Interviewer: What surface does this antibody Fv cover on its target, a DUF7662 domain-containing protein from Hyphomicrobiales?

Designer: A patch of strands and short helical stretches, where hydrophobic side chains lie among charged ones. All structures and binding outcomes here are computed predictions, with no assay behind them.

Interviewer: The target sequence is: MATYEMLTHYLAGRRENELILSLDKIEEIIGSPLPVTARKRPQYWANVVKDEQRSPPNRAARKAGYQAFLIPSLQQVRFLKSQN

The starting antibody is: VH: EVQLQESGPSLVKPSQTLSLTCSVTGDSVTNHDWSWIRKFPGNKLEYMGYINSSGKTNYHPSLKSRISITRDTSKNQYYLQLNSVTTEDTATYYCASILGSVWGAGTTVTVSS VL: DIVLTQSPATLSVTPGDSVSLSCRASQSVDTLLHWYQQKSHESPRLLIKYADVLQSGIPSRFSGSGSGTDFTLSINSVETEDFGMYFCQQIWDLPLTFGGGTKLEIK

Structure prediction before any mutation:
Amino acid sequence: MATYEMLTHYLAGRRENELILSLDKIEEIIGSPLPVTARKRPQYWANVVKDEQRSPPNRAARKAGYQAFLIPSLQQVRFLKSQN
Amino acid sequence: EVQLQESGPSLVKPSQTLSLTCSVTGDSVTNHDWSWIRKFPGNKLEYMGYINSSGKTNYHPSLKSRISITRDTSKNQYYLQLNSVTTEDTATYYCASILGSVWGAGTTVTVSS
Amino acid sequence: DIVLTQSPATLSVTPGDSVSLSCRASQSVDTLLHWYQQKSHESPRLLIKYADVLQSGIPSRFSGSGSGTDFTLSINSVETEDFGMYFCQQIWDLPLTFGGGTKLEIK
Repeated sequence: MATYEMLTHYLAGRRENELILSLDKIEEIIGSPLPVTARKRPQYWANVVKDEQRSPPNRAARKAGYQAFLIPSLQQVRFLKSQN
Repeated sequence: EVQLQESGPSLVKPSQTLSLTCSVTGDSVTNHDWSWIRKFPGNKLEYMGYINSSGKTNYHPSLKSRISITRDTSKNQYYLQLNSVTTEDTATYYCASILGSVWGAGTTVTVSS
Repeated sequence: DIVLTQSPATLSVTPGDSVSLSCRASQSVDTLLHWYQQKSHESPRLLIKYADVLQSGIPSRFSGSGSGTDFTLSINSVETEDFGMYFCQQIWDLPLTFGGGTKLEIK
């Protein structure tokens, strides 16, 4: 849990409306490996139907004002600035 | 502003190695992910492979045994090497950013005796 | 490999017409589909990314829609500079693949 605050801090320091980070770079930022689900399941990063079902990295991105979308083929995550 | 330019031979003999260079200006080659794409006669596009910012590569399975994509950070370039070419490798070759927002001008390579 | 089937292969229109080009994927690619234009003797140009996001610098007469397996590129009021080839590309799964293209030509 504490490691995902590093992702929030990283994203909060960014000004870009759109940012793309590799999963390897995200692991570097949080200082720990991501679960296999984070590498394979787009829903692990994207908003789910219910807020209580949010994964730690989805929650971390939202705290910094970003939506997150996995690109499975490239093992990258697209972060897009939320309108609120 | 990032710009890409292909360079290399326009004619390669069958069984030889095709070597192409993509020169990157406007940013470091290590700050982005890069790809090679080719267009065959008849307008068919093929995504050949990519090299990501950490230096990891991925290749089209049909090319995996004979393709290599590398980079040189000191020259700010990345490269395509395609071994054992045949006339079926005749195409226009493009370097491009991996998500397709920036493309080089393209270079036409003919494989012929 | 994910096969992208574009239709029609050729579309003949008069400037001012509105047209739609189809791209169908052999399996779901979610919204990870891009559209490119390529005119004669030019490099491909990214028009639409992620199914429906207009690339910076592209005229608003271009738009994209769809998700899953069925995608559409629409051109509202075709202009003479719009004639050329149009390709879709999926970036959902490796290998990344392009459709076979649609040629937009003057009637």

How do they meet?

Designer: H: and L: mark the heavy and light chains, each numbered sequentially, and target residues have no prefix. H:Tyr50, H:Ile98 and H:Leu99 surround Leu74, while L:Trp92 lies against Pro42 and Pro72. On the strands, L:Leu32 meets Ile71, L:Tyr50 meets Arg78, and L:Lys49 forms a salt bridge with Glu18.

Interviewer: What happens with H:Ile98Gly + L:Leu96Pro?

Designer: Predicted binding is sharply reduced, and no reliable pose emerges. Glycine removes the CDR-H3 side chain resting on Leu74, while proline may distort CDR-L3, where leucine grazes Ser73 and Leu74. Either could be responsible.

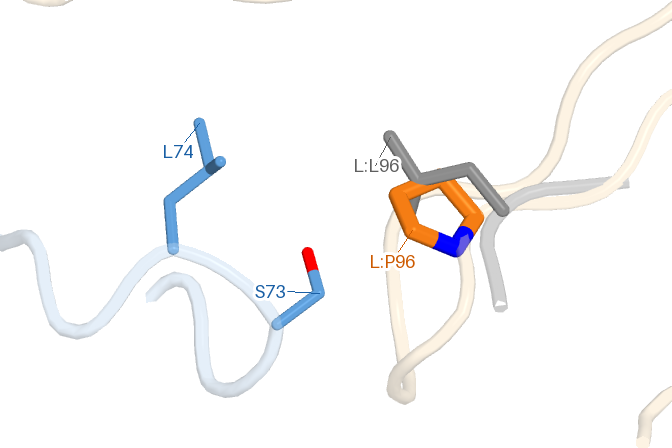
L:Leu96Pro beside Ser73 and Leu74, with the old side chain gray, the new one orange and target residues blue. In every panel, a dashed line is a polar contact in that particular model; the text goes by what most predictions agree on, which may be fewer bonds.

Interviewer: And H:Tyr50Trp + L:Tyr50Lys?

Designer: This mutant is expected to reduce affinity greatly, and its placement is uncertain. Tryptophan may crowd Leu74, and in CDR-L2 lysine puts a positive charge where a ring lay against the positive Arg78.

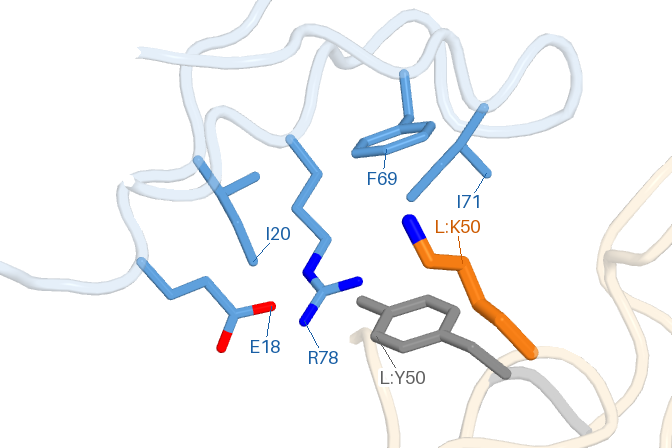
L:Tyr50Lys with Glu18, Phe69, Ile71 and Arg78.

Interviewer: What about L:Asp30Phe alone?

Designer: Predicted binding is reduced. Neither side chain makes steady target contact from this CDR-L1 position, so the contacts offer no explanation. The starting antibody remains the working design.

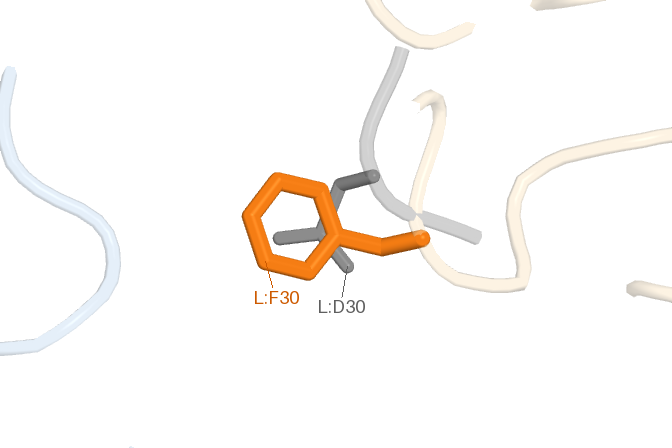
L:Asp30Phe, with no target residue near enough to draw.

Interviewer: How does L:Trp92Met + L:Leu96Phe fare?

Designer: The pair is expected to enhance affinity and becomes the working design. Within CDR-L3, methionine keeps the contacts with Pro42 and Pro72 and a backbone hydrogen bond to Ser73, while phenylalanine settles against Leu74, which leucine only brushed. The pose shifts: H:Leu99 moves from Leu74 to Ile71 and Arg78, and L:Asp30 reaches Pro42. Closer packing may outweigh the loss of H:Lys56's salt bridge with Asp24 and L:Ile91's hydrogen bond to Ser73.

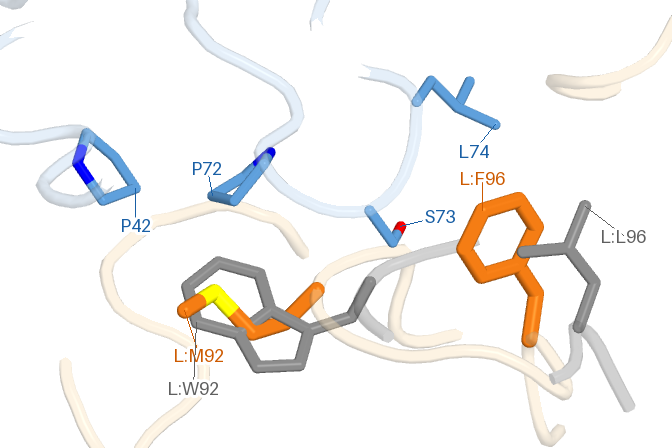
L:Trp92Met + L:Leu96Phe with Pro42, Pro72, Ser73 and Leu74.

Interviewer: From there, what does L:Leu32Phe + L:Tyr50Gly do?

Designer: Predicted binding is much reduced, with no dependable pose. Glycine removes a ring that now spans Phe69, Arg78 and Leu80, and phenylalanine may be too bulky for leucine's place against Pro42 and Ile71.

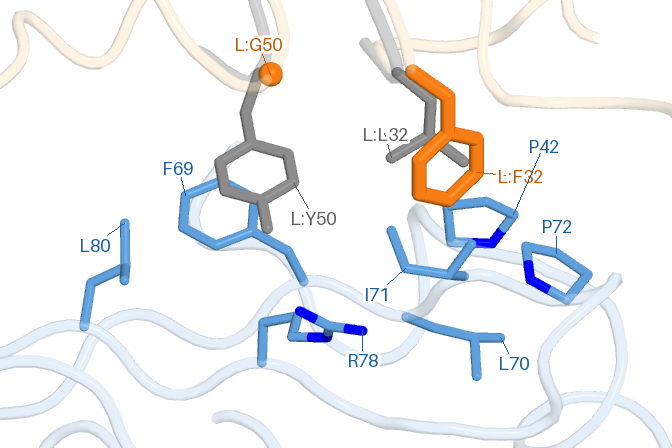
L:Leu32Phe + L:Tyr50Gly laid onto the earlier pose, with Pro42, Phe69, Ile71, Arg78 and Leu80.

Interviewer: And H:Leu99Gln + L:Asp30Gln?

Designer: Together they are expected to reduce affinity severely, leaving the pose unresolved. A polar amide probably covers Ile71 and Arg78 less well than leucine does, though the replacement next to Pro42 may also contribute.

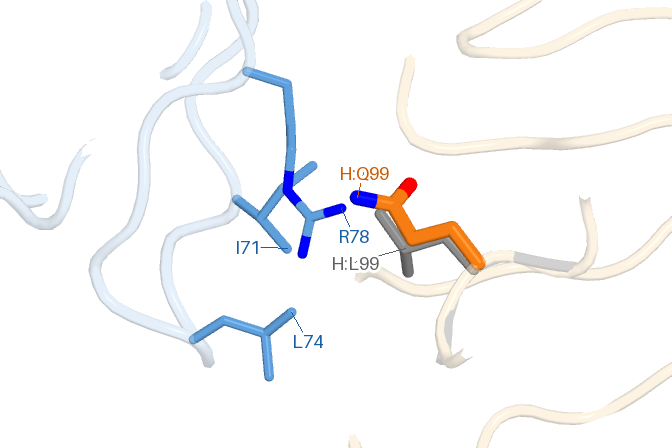
H:Leu99Gln laid onto the earlier pose, with Ile71, Leu74 and Arg78.

Interviewer: What does L:Asp30Phe do in this working design?

Designer: Here predicted binding is improved, and the replacement is kept. Aspartate touches only Pro42, whereas the ring lies against Pro42 and Gln43. The shifted pose apparently gives it a surface to cover that was out of reach in the starting antibody.

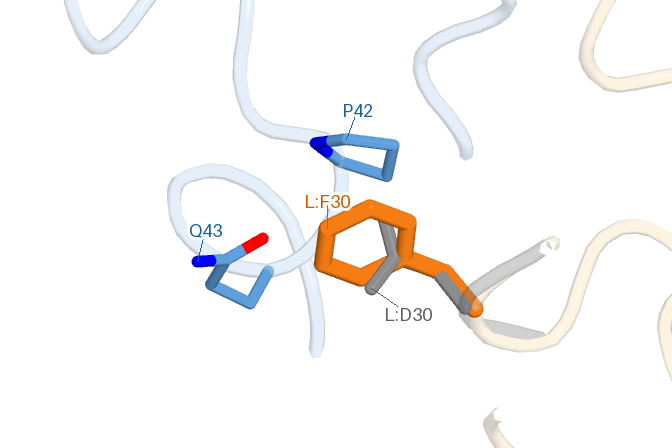
L:Asp30Phe with Pro42 and Gln43.

Interviewer: How about L:Ile91Val?

Designer: It is expected to reduce affinity. Both residues only skim Ile71 and Ser73, so the contacts explain little. The lost carbon may help support CDR-L3.

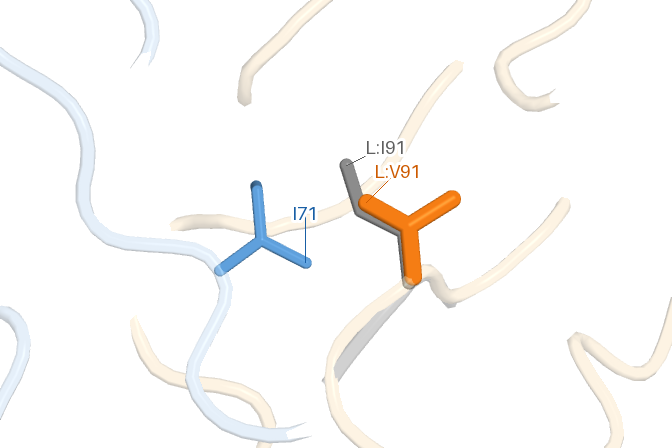
L:Ile91Val beside Ile71.

Interviewer: What comes of L:Tyr50Leu + L:Met92Val?

Designer: Predicted binding is heavily reduced, and the mutant has no trustworthy pose. Leucine lacks the flat face that covers Phe69, Arg78 and Leu80, and valine may be too short to span Pro42 and Pro72.

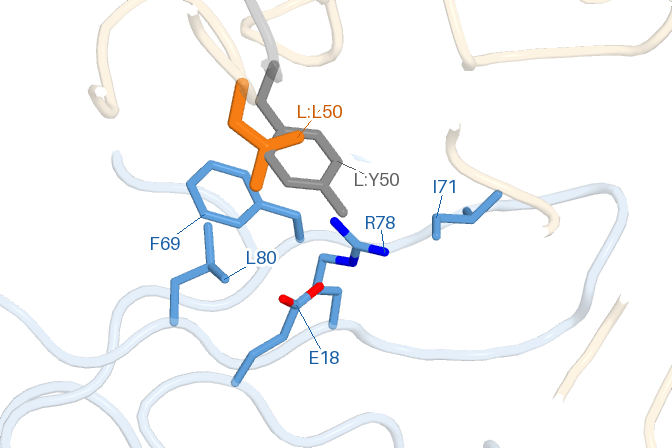
L:Tyr50Leu with Phe69, Arg78 and Leu80.

Interviewer: And H:Asp33Glu + H:Ile98Phe?

Designer: That combination is expected to reduce affinity greatly. Yet glutamate, in CDR-H1, keeps the hydrogen bond to Gln76 and adds a salt bridge with Arg78, while phenylalanine extends beyond Leu74 to Ile71 and Arg78. The cost may lie nearby: H:Leu99 and L:Tyr50 both lose Arg78, and L:Leu94 loses Ser73, as though the newcomers displace useful packing.

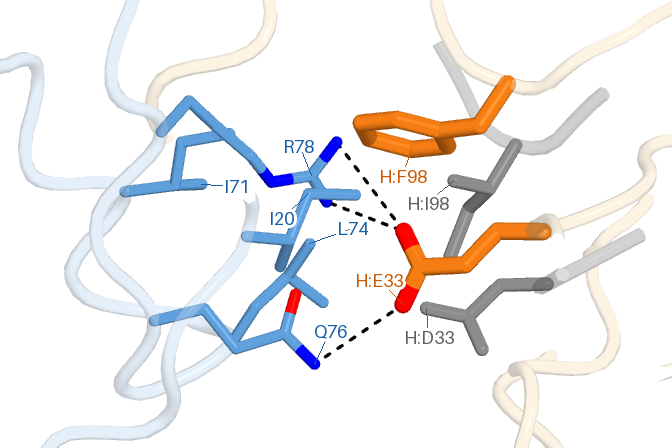
H:Asp33Glu + H:Ile98Phe with Ile71, Leu74, Gln76 and Arg78.

Interviewer: What about H:Asp33His + H:Tyr50Leu?

Designer: Predicted binding is markedly reduced. Histidine preserves the hydrogen bond to Gln76 and leans against it, but leucine in CDR-H2 hardly reaches Leu74, which tyrosine covered. That gap or the lost negative charge could matter.

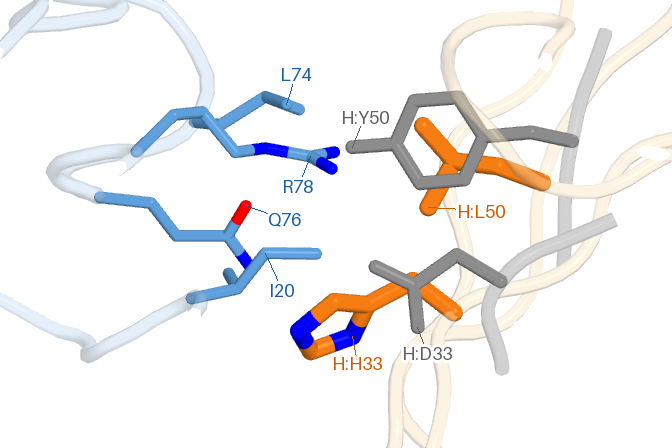
H:Asp33His + H:Tyr50Leu with Ile20, Leu74, Gln76 and Arg78.

Interviewer: And L:Tyr50Lys + L:Asp93Asn?

Designer: This mutant is expected to reduce affinity sharply, with no convincing pose. L:Asp93 has only glancing contact with Ser73, so trading the ring over Phe69, Arg78 and Leu80 for a positive charge seems the likelier cause.

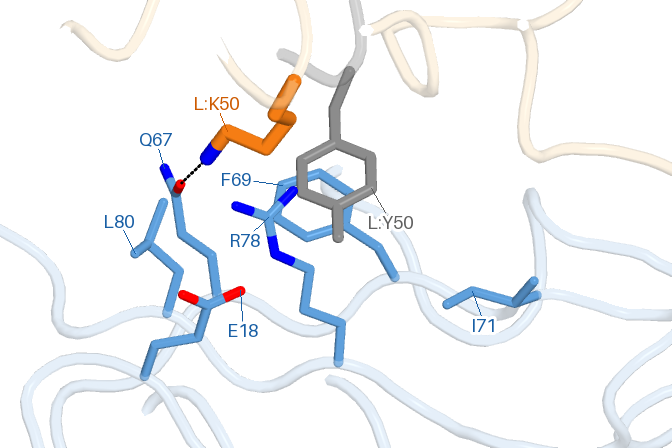
L:Tyr50Lys with Glu18, Phe69, Arg78 and Leu80.

Interviewer: How does H:Asp33Glu + H:Tyr50Gln do?

Designer: Predicted binding is improved, making this the working design. Glutamate lies against Ile20 in place of aspartate's hydrogen bond to Gln76. Glutamine maintains contact with Leu74, which H:Asn58 joins and H:Ile98 leaves, and H:Leu99 moves from Arg78 to Glu18 and Ile20. The heavy chain may simply fit better this way. Since the same glutamate fared poorly in the predictions alongside H:Ile98Phe, its partner seems to matter.

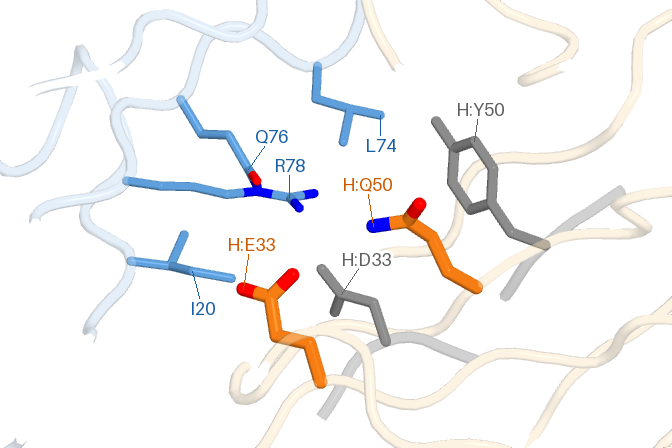
H:Asp33Glu + H:Tyr50Gln with Ile20, Leu74, Gln76 and Arg78.

Interviewer: What happens with L:Phe30Trp + L:Phe96Trp?

Designer: They are expected to reduce affinity greatly. L:Trp30 keeps Pro42 and Gln43 but misses Ala46, which phenylalanine now reaches. L:Trp96 stays on Leu74 and adds a hydrogen bond to Ser73. However, H:Gln50 and H:Asn58 lose Leu74, and H:Glu33 leaves Ile20 for Gln76 and Arg78. The added bulk may unsettle the heavy chain's fit.

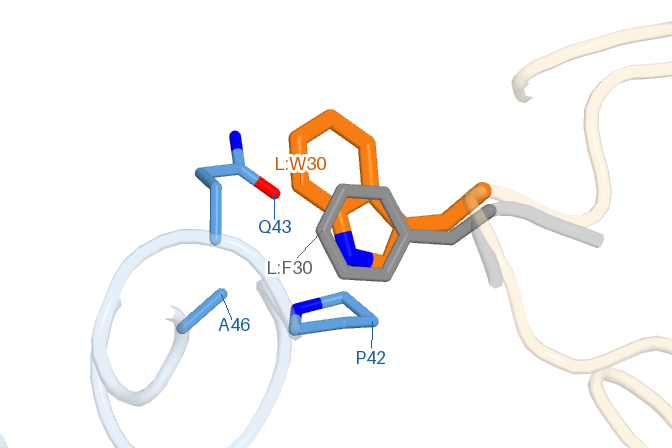
L:Phe30Trp with Pro42, Gln43 and Ala46.

Interviewer: And L:Tyr50His by itself?

Designer: Predicted binding is strongly reduced. Histidine still meets Phe69, Arg78 and Leu80, but loses the packing and hydrogen bond that tyrosine now makes with Glu18. This isolates the position, and suggests that tyrosine's reach and hydroxyl matter along with its ring.

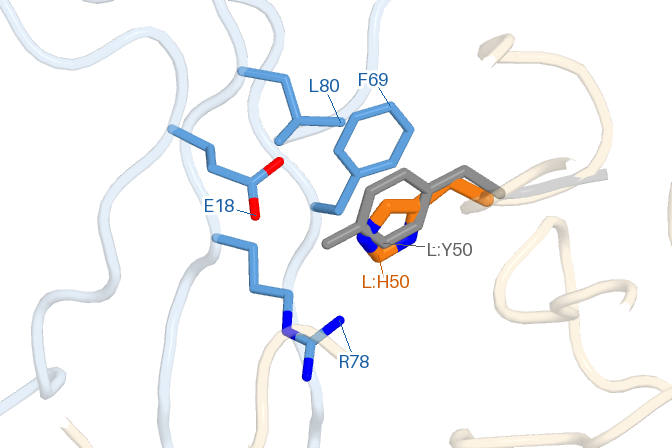
L:Tyr50His with Glu18, Phe69, Arg78 and Leu80.

Interviewer: What about L:Val53Ile + L:Phe96Leu?

Designer: The pair is expected to reduce affinity substantially. In CDR-L2, isoleucine gives up valine's contact with Leu80 and only grazes Arg78. L:Leu96 fails to reach Leu74, H:Gln50 and H:Asn58 lose it too, and H:Glu33 trades Ile20 for Gln76. New backbone hydrogen bonds to Ser73 apparently cannot make up for that packing.

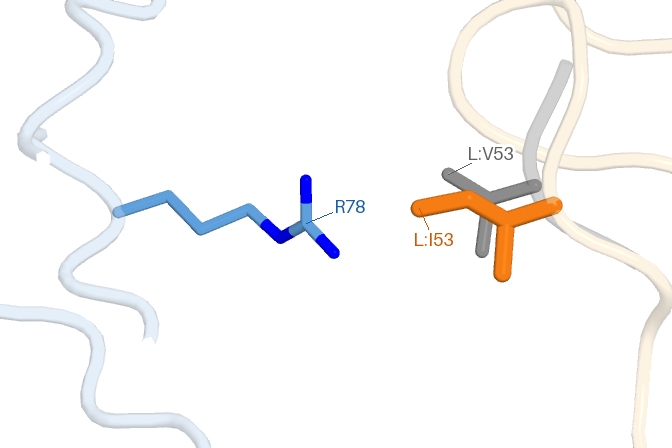
L:Val53Ile beside Arg78, with the old binder laid onto the new pose.

Interviewer: And L:Met92Ile?

Designer: Predicted binding is essentially unchanged, so methionine stays. Isoleucine retains Pro72 and the backbone hydrogen bond to Ser73 but loses Pro42, perhaps offset by L:Leu32 gaining Phe69.

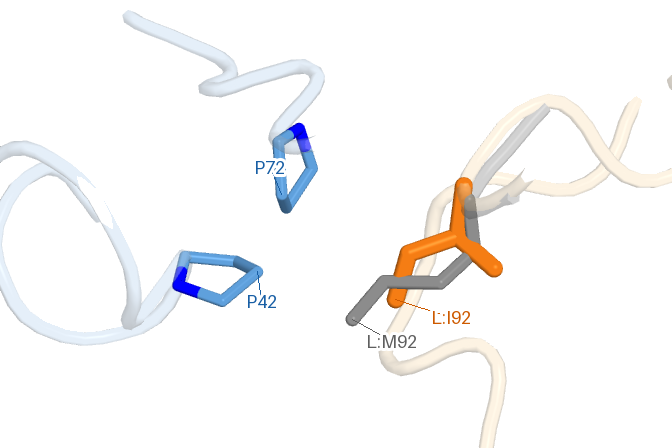
L:Met92Ile with Pro42 and Pro72.

Interviewer: Which design comes out best overall?

Designer: The one carrying H:Asp33Glu + H:Tyr50Gln + L:Asp30Phe + L:Trp92Met + L:Leu96Phe. Its predicted binding is greatly improved over the start, and its interface is modelled with confidence.

Its sequence is: VH: EVQLQESGPSLVKPSQTLSLTCSVTGDSVTNHEWSWIRKFPGNKLEYMGQINSSGKTNYHPSLKSRISITRDTSKNQYYLQLNSVTTEDTATYYCASILGSVWGAGTTVTVSS VL: DIVLTQSPATLSVTPGDSVSLSCRASQSVFTLLHWYQQKSHESPRLLIKYADVLQSGIPSRFSGSGSGTDFTLSINSVETEDFGMYFCQQIMDLPFTFGGGTKLEIK

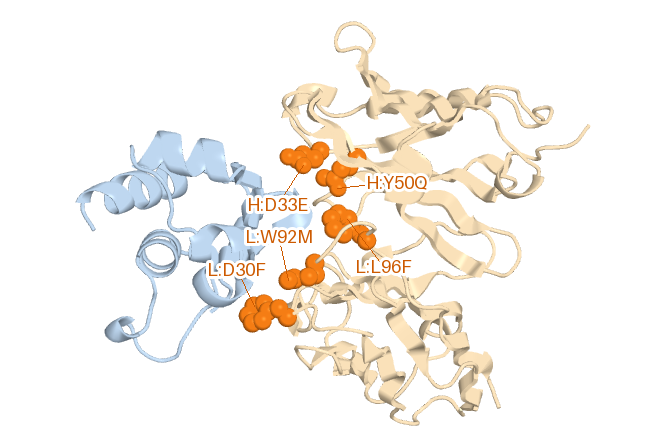
The final complex, with the target pale blue, the binder pale orange and the side chains that differ from the start as orange spheres.

Interviewer: So what does this target want from a binder?

Designer: The predictions favor close packing with a few well-placed polar bonds. On the strands, they favor tyrosine at L:50, covering Phe69, Arg78 and Leu80 and bonding to Glu18, which also pairs with L:Lys49. Aliphatic side chains surround it: L:Val53 on Leu80, L:Leu32 and L:Ile91 on Ile71, and H:Leu99 along Glu18 to Ile20, with H:Glu33 also against Ile20.

On the helical side, they favor enclosing Leu74 with L:Phe96, L:Leu94, H:Gln50 and H:Asn58, while the CDR-L3 backbone bonds to Ser73. Methionine or isoleucine suits L:92 beside Pro72, and phenylalanine suits L:30 once the pose brings Pro42 within reach.

They argue against replacing L:Tyr50 or shortening L:Ile91 and, less certainly because those replacements come in pairs, against changing the size of L:Phe96 or H:Ile98. Above all, they disfavor gaining a hydrogen bond or salt bridge at the expense of existing packing.